Biochemist: The target is Kbp, a bacterial potassium binding protein, and the binder is a 64-residue minibinder.

The target sequence is MSNKADFSGVSSSVDTTAQVVSQSSPNPAPAAARTHTVAKGDTLSAIAKQYLGKANDWPKIFEANRDVLKDPDKIQVGQVLKIPAANN

The starting binder is DMVMAALAEMGPEMYNMSMRIADEFKGDPNMDEKARAKFRRIMGPDYEEFAPVIEYIIEMKKNQ

Backbone model:
């Protein structure tokens, strides 16, 4: 009783907990997979630096996108590339 | 000395991929121009960071 009647809705904080759990079920493919839409001037190295933290990780993005990329220099504006997880 | 510093920045995975890319142009009379252009398309401004090793790789493959 002493801690609840006041204000600030801290006692009504149950709303936060429920939000975290329900996010993972009904959504199609938000999955751990991130994507990047190629913009003018993008390079695989720059994309790797942005998403993986290191320019020298660009081979990881190339390997993750072998289904749409035959060569690592052949990215095109508007192309959607899968971004692999930073770990591993 | 600059080649060694660039090699340390590149790391083994990128080095091996760069070697394989340069091999794609083996036997091409315009190999050095084409390979350099391809690496610049992959790396953009980052090319300068790795250029000493990349140029070394291209020359090595060109002379085989």
């Amino acid at each position: 009783m002493s801690n609840k009647a006041d204000f600030s809705g801290v006692s009504s904080s149950v709303d936060t907990t429920a939000q975290v759990v329900s996010q993972s079920s009904p959504n199609p493919a938000p999955a751990a997979a991130r994507t990047h839409t190629v913009a003018k001037g993008d390079t695989l190295s720059a994309i790797a630096k942005q998403y993986l933290g290191k320019a020298n990780d660009w081979p990881k993005i190339f390997e993750a996108n072998r289904d749409v990329l035959k060569d690592p220099d052949k990215i095109q504006v508007g192309q959607v590339l899968k971004i692999p997880a930073a770990n591993n | 000395d600059m080649v060694m510093a660039a090699l340390a920045e590149m790391g083994p995975e990128m080095y091996n991929m760069s070697m394989r890319i340069a091999d794609e142009f083996k036997g091409d009379p315009n190999m050095d121009e084409k390979a350099r252009a391809k690496f610049r398309r992959i790396m953009g401004p980052d090319y300068e960071e790795f250029a000493p090793v990349i140029e070394y790789i291209i020359e090595m493959k060109k002379n085989q």

Where does it sit?

Structural biologist: Every structure and outcome here comes from prediction rather than experiment. The site on Kbp has a hydrophobic patch of Trp58, Pro59 and Phe62, a helix beginning at Leu44 and Ser45, and a loop carrying Asp71, Pro72 and Asp73. The binder's second helix covers the patch, its third meets the loop, and its first and fourth reach Kbp's Asn56.

Biochemist: True or false: the Ile42→Tyr/Phe50→Trp variant binds less tightly than the start.

Structural biologist: True, it is predicted to bind far less tightly. Ile42, in the third helix, rests against Kbp's Trp58, Pro72 and Asp73, while Phe50, in the fourth, lies on Kbp's Asn56. The variant cannot be placed reliably. Larger rings may crowd the interface, though neither substitution is tested alone.

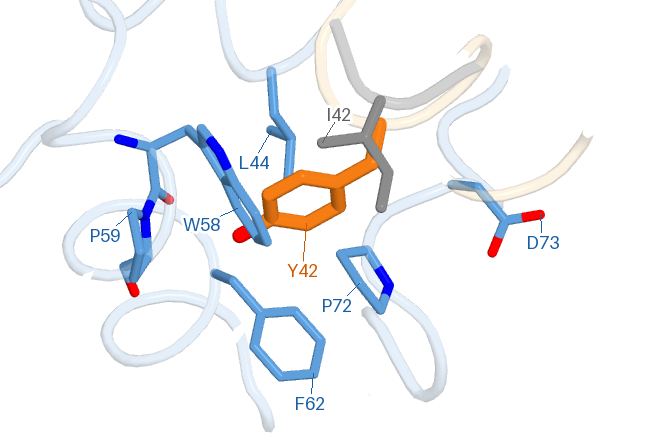
Ile42→Tyr is overlaid on the earlier pose near Kbp's Trp58, Pro72 and Asp73, with the old side chain gray, the new one orange and target residues blue. These views use one predicted model apiece and draw its polar contacts as dashes; some don't hold up in repeat predictions, and the text doesn't count them.

Biochemist: Does Lys38→Gly/Asp46→Gly make it a weaker binder?

Structural biologist: Yes, a far weaker one in the prediction. Lys38, in the third helix, forms salt bridges with Kbp's Asp71 and Asp73. Asp46, in the fourth, pairs with Kbp's Lys49 and hydrogen bonds to its Ser45. Glycines offer no such side chains and may loosen both helices. No dependable pose emerges.

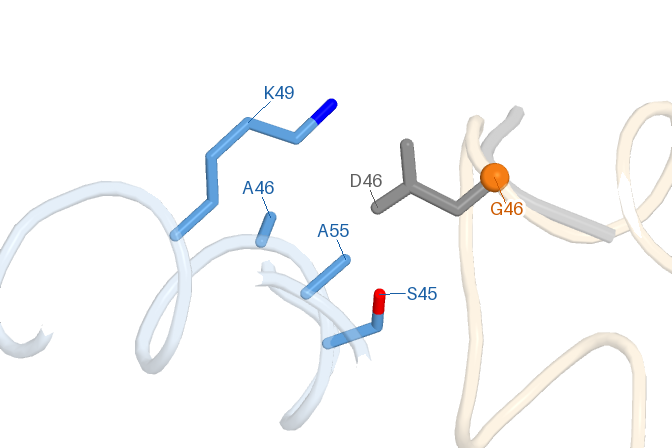
Asp46→Gly is overlaid on the earlier pose beside Kbp's Ser45 and Lys49.

Biochemist: Does Met14→Ser/Met17→Leu reduce affinity?

Structural biologist: Yes, it reduces predicted affinity. Both sit in the second helix. Leu17 still covers Kbp's Trp58, Pro59 and Phe62, but Ser14 only grazes Asn56 and Trp58, where methionine nestles. The binder's Met43 and Asp46 also stop packing against Kbp's Ser45. Lost hydrophobic bulk is a plausible cause.

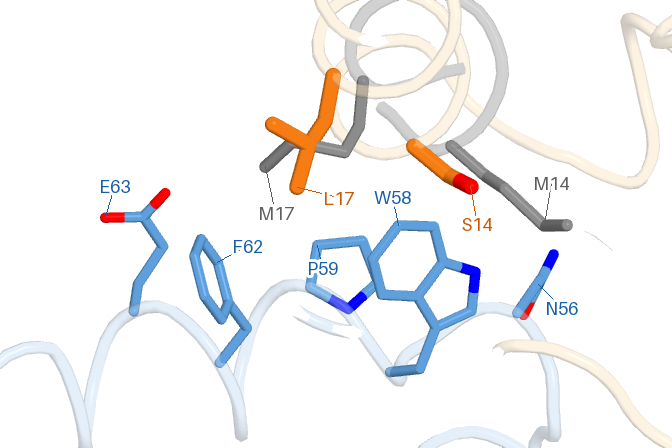
Met14→Ser/Met17→Leu is shown with Kbp's Asn56, Trp58, Pro59 and Phe62.

Biochemist: Is Met17→Ser/Asp46→Leu predicted to improve on the start?

Structural biologist: No, it is a step backward. Ser17 touches Kbp's Trp58 and Pro59 but no longer reaches Phe62. Leu46 keeps contact with Kbp's Ala55 while giving up Ser45 and Lys49, partners suited to a carboxylate. A new salt bridge from the binder's Arg20 to Kbp's Glu63 apparently cannot compensate.

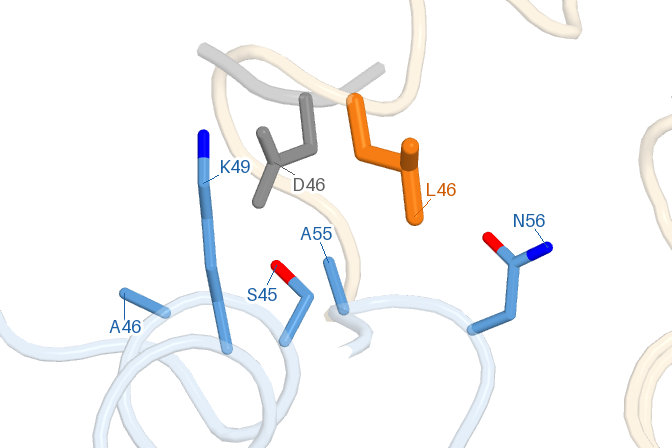
Asp46→Leu is shown with Kbp's Ser45, Lys49 and Ala55.

Biochemist: Suppose I order Lys38→Arg/Asp46→Leu. Does it bind better or worse than the start?

Structural biologist: Worse; expected binding drops sharply, and the pose is uncertain. Arginine keeps the charge that suits Kbp's Asp71 and Asp73, but leucine cannot pair with its Lys49. The same leucine accompanies a smaller drop in the previous round, so the partner substitution seems to matter too.

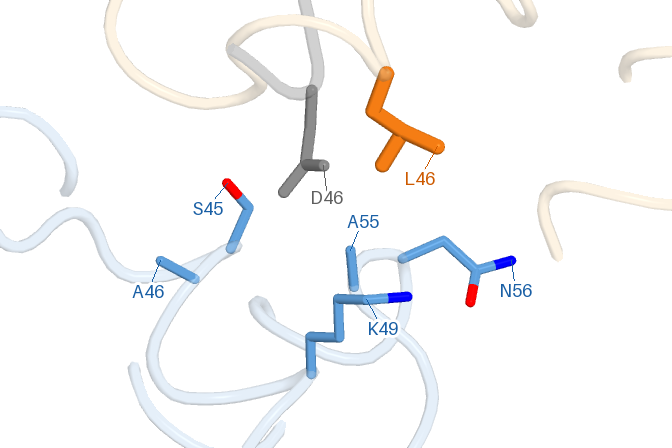
Asp46→Leu appears beside Kbp's Ser45, Lys49 and Asn56.

Biochemist: Tell me whether binding rises after Ile42→Glu/Phe50→Trp.

Structural biologist: No, computed binding falls steeply, without a trustworthy pose. Glutamate would bring a negative charge against Kbp's Trp58 and Pro72 and beside its acidic Asp73, probably a poor exchange for isoleucine. Tryptophan, replacing the ring on Kbp's Asn56, may contribute.

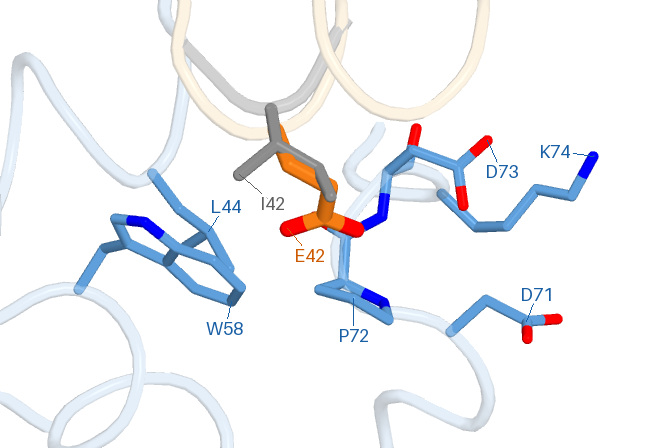
Ile42→Glu is overlaid on the earlier pose near Kbp's Trp58, Pro72 and Asp73.

Biochemist: True or false: Glu9→Ala/Val53→Gly binds less tightly than the start.

Structural biologist: False; it is predicted to bind more tightly and becomes the best design so far. Position 9, in the first helix, hydrogen bonds to Kbp's Asn56 through its backbone, so alanine keeps that bond. Position 53, in the fourth, has no lasting target contact either way. The binder's Arg20 gains a salt bridge with Kbp's Glu63, which may help, but neither substitution can be credited alone.

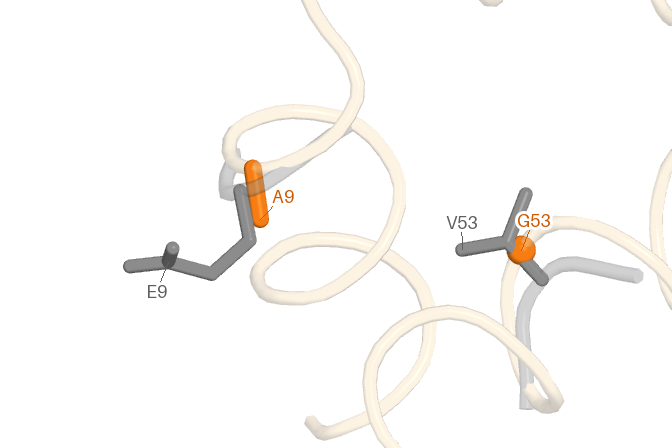
Glu9→Ala/Val53→Gly is shown with no Kbp residue close enough to draw.

Biochemist: With both carried forward, does Asp1→Ser/Gly53→Ala make a weaker binder?

Structural biologist: Not weaker; stronger, in fact, as modelled. Neither the loop residue at position 1 nor position 53 steadily touches Kbp before or after, so contacts don't explain it. Alanine favors a helix more than glycine does and might steady the fold. This is now the best design so far, and the next round builds on it.

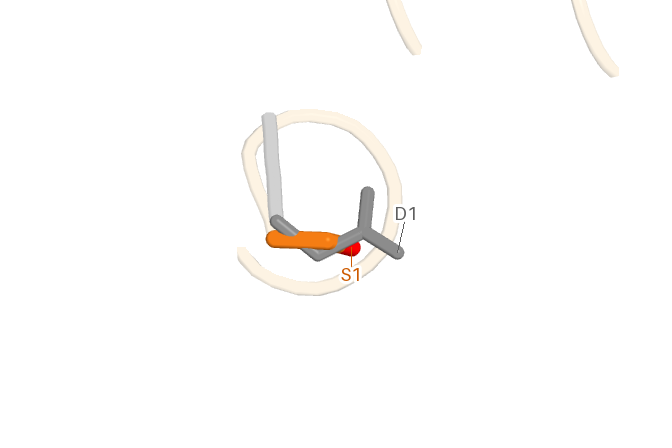
Asp1→Ser is shown with no Kbp residue within drawing range.

Biochemist: Does Glu13→Gln/Ile21→Pro reduce affinity?

Structural biologist: Yes, predicted affinity is greatly reduced, and no clear pose remains. Glu13 pairs with Kbp's Lys60, though it also lies near the like-charged Asp57; glutamine removes both charge interactions. Ile21 only brushes Kbp's Trp58 and Pro72, but proline could distort the second helix, which covers the hydrophobic patch.

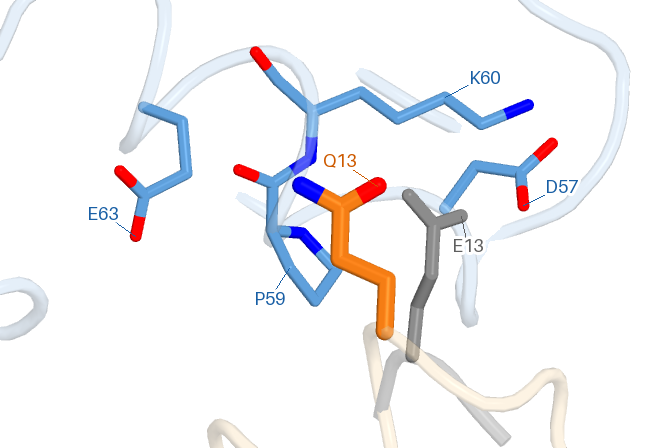
Glu13→Gln is shown with Kbp's Asp57 and Lys60.

Biochemist: Is Met14→Ser/Phe50→Tyr predicted to improve on the best design so far?

Structural biologist: No, it is a large step backward. Both positions still touch Kbp's Asn56, but Ser14 trades methionine's packing against Trp58 for a hydrogen bond. The binder's Ile42 loses its backbone bond to Kbp's Leu44, and packing on Kbp's Ser45 recedes. Both rounds with Ser14 suggest that Trp58 prefers a substantial nonpolar neighbor.

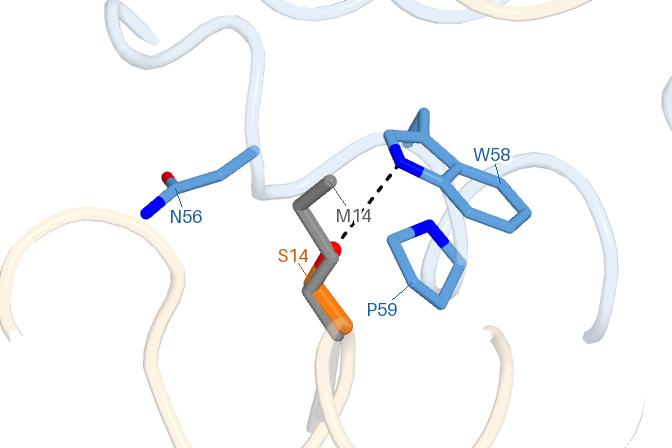
Met14→Ser is shown with Kbp's Asn56, Trp58 and Pro59.

Biochemist: I'm considering Met10→His/Ile42→Leu. Does it bind better or worse than the best design so far?

Structural biologist: Much worse by prediction, with no reliable placement. Met10, in the first helix, bonds to Kbp's Asn56 through its backbone, as Ile42 does to Kbp's Leu44 and Ser45. Leucine stays hydrophobic but branches differently, so it may fit Kbp's Trp58 and Pro72 less well. The histidine could equally be responsible.

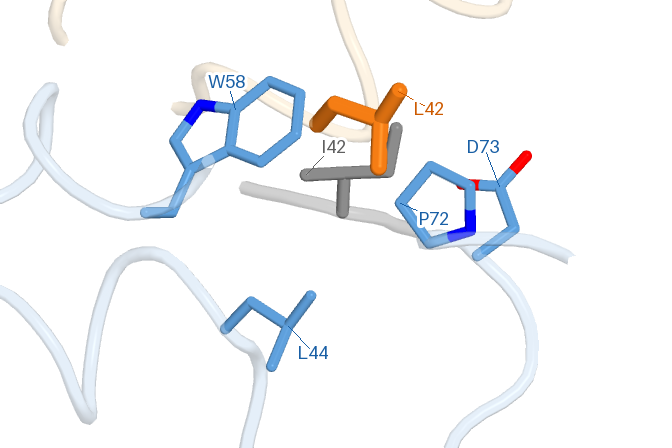
Ile42→Leu is shown with Kbp's Leu44, Trp58 and Pro72.

Biochemist: Does binding rise after Arg20→Leu/Lys38→Tyr?

Structural biologist: No, modelled binding falls a long way. Leu20, in the second helix, loses the salt bridge to Kbp's Glu63. Tyr38 finds new contacts with Kbp's Phe62, Pro72 and Ile75 and hydrogen bonds to the Leu69 backbone, but gives up the bridges to Asp71 and Asp73. The added packing seems a poor substitute for those charge pairs.

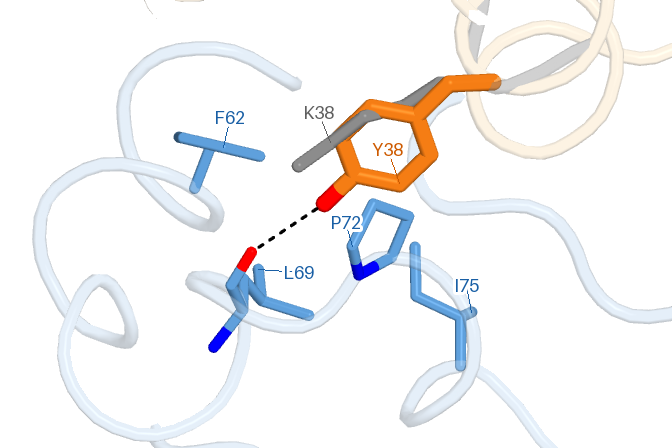
Lys38→Tyr is shown near Kbp's Phe62, Leu69, Pro72 and Ile75, with the old binder overlaid on the new pose.

Biochemist: True or false: Glu13→Ala/Lys38→Met binds less tightly than the best design so far.

Structural biologist: True, it is expected to bind far less tightly, and its position on Kbp is unresolved. Alanine cannot pair with Kbp's Lys60, and methionine has roughly lysine's shape without its charge for Asp71 and Asp73. Losing salt bridges on two helices at once probably explains it.

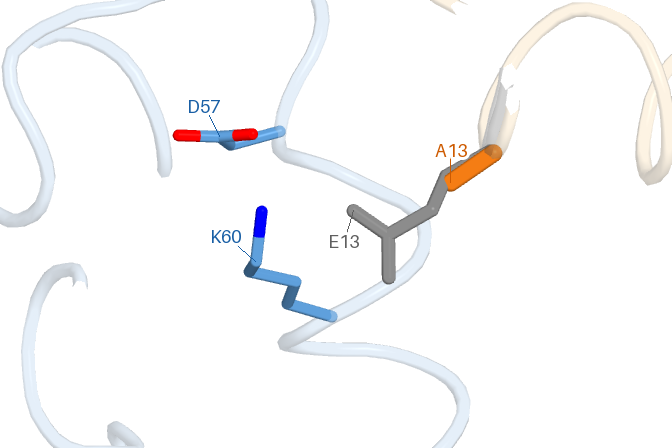
Glu13→Ala is overlaid on the earlier pose beside Kbp's Asp57 and Lys60.

Biochemist: Would Lys38→Arg/Asp46→Glu make it a weaker binder?

Structural biologist: Yes, much weaker, as computed. Arg38 retains the salt bridges to Kbp's Asp71 and Asp73, and Glu46 the one to Lys49. However, Kbp's Ser45 loses its hydrogen bonds from binder position 46 and the Met43 backbone. Charge alone seems insufficient, and the longer side chains may upset the local geometry.

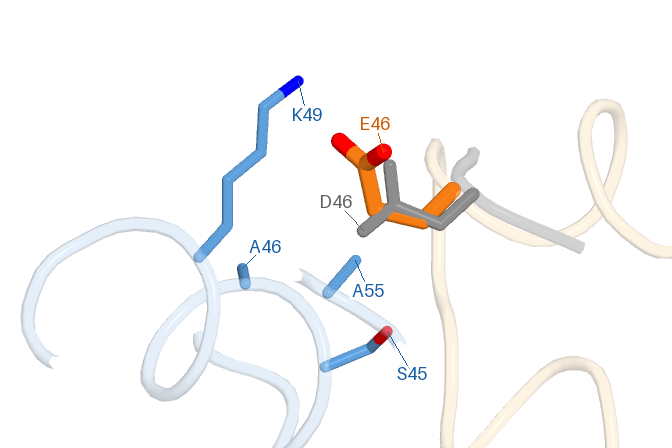
Asp46→Glu is shown with Kbp's Ser45, Lys49 and Ala55.

Biochemist: Does Glu13→Ile/Ile42→His reduce affinity?

Structural biologist: Yes, it cuts predicted affinity severely, leaving no convincing pose. Isoleucine at 13 forfeits the pairing with Kbp's Lys60, while histidine would set a polar ring where Ile42 meets Kbp's Trp58 and Pro72. Either could account for the loss.

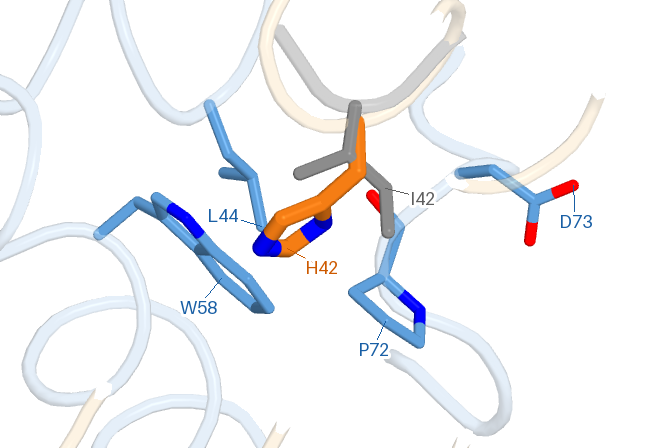
Ile42→His is overlaid on the earlier pose near Kbp's Leu44, Trp58 and Pro72.

Biochemist: Is Ile21→Ala/Asp46→Glu predicted to improve on the best design so far?

Structural biologist: No, it is a long step backward. Ala21 loses isoleucine's light touch on Kbp's Trp58 and Pro72. Glu46 again keeps Kbp's Lys49 but misses the hydrogen bond to Ser45, and the binder's Met43 no longer packs there. That suggests aspartate's length matters, although glutamate is never tested alone.

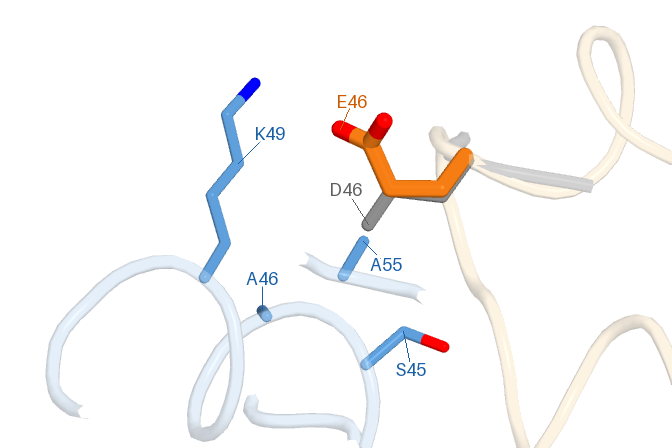
Asp46→Glu appears beside Kbp's Ser45, Ala46 and Lys49.

Biochemist: Which design is best overall?

Structural biologist: The one from round eight, carrying Asp1→Ser/Glu9→Ala/Val53→Ala relative to the start. It is predicted to bind far better than the start, with a confidently modelled interface.

Its sequence is SMVMAALAAMGPEMYNMSMRIADEFKGDPNMDEKARAKFRRIMGPDYEEFAPAIEYIIEMKKNQ

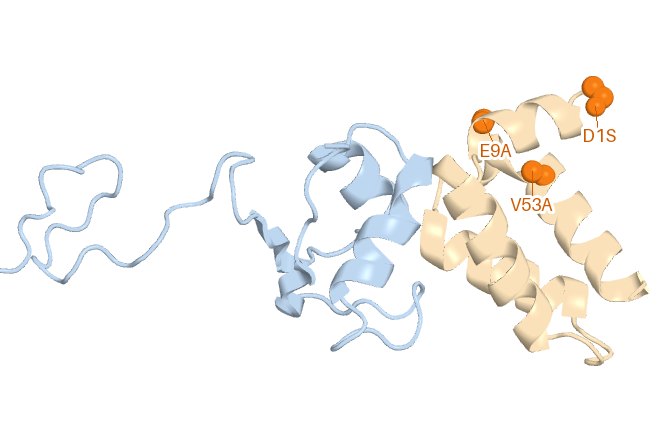
The whole final complex shows Kbp in pale blue and the binder in pale orange, with side chains that differ from the start as orange spheres.

Biochemist: What does this target want from a binder?

Structural biologist: The predictions favor a hydrophobic center ringed by matched charges. On the binder, that means Met14 and Met17 over Kbp's Trp58 patch, Phe50 against its Asn56, and Ile42 against its Trp58 and Pro72, with backbone bonds to Leu44 and Ser45. Around these, they favor Lys38 and Arg41 facing Kbp's acidic loop, Arg20 facing its Glu63, Glu13 facing its Lys60, and the short Asp46 engaging both its Ser45 and Lys49.

They disfavor variants that put serine on the patch, replace Ile42, remove or lengthen the charged partners, or put proline in the second helix. Because substitutions come in pairs, each individual preference is an inference. The predicted gains come with small residues at positions whose side chains make no steady contact with Kbp, while the contacting side chains stay as they are.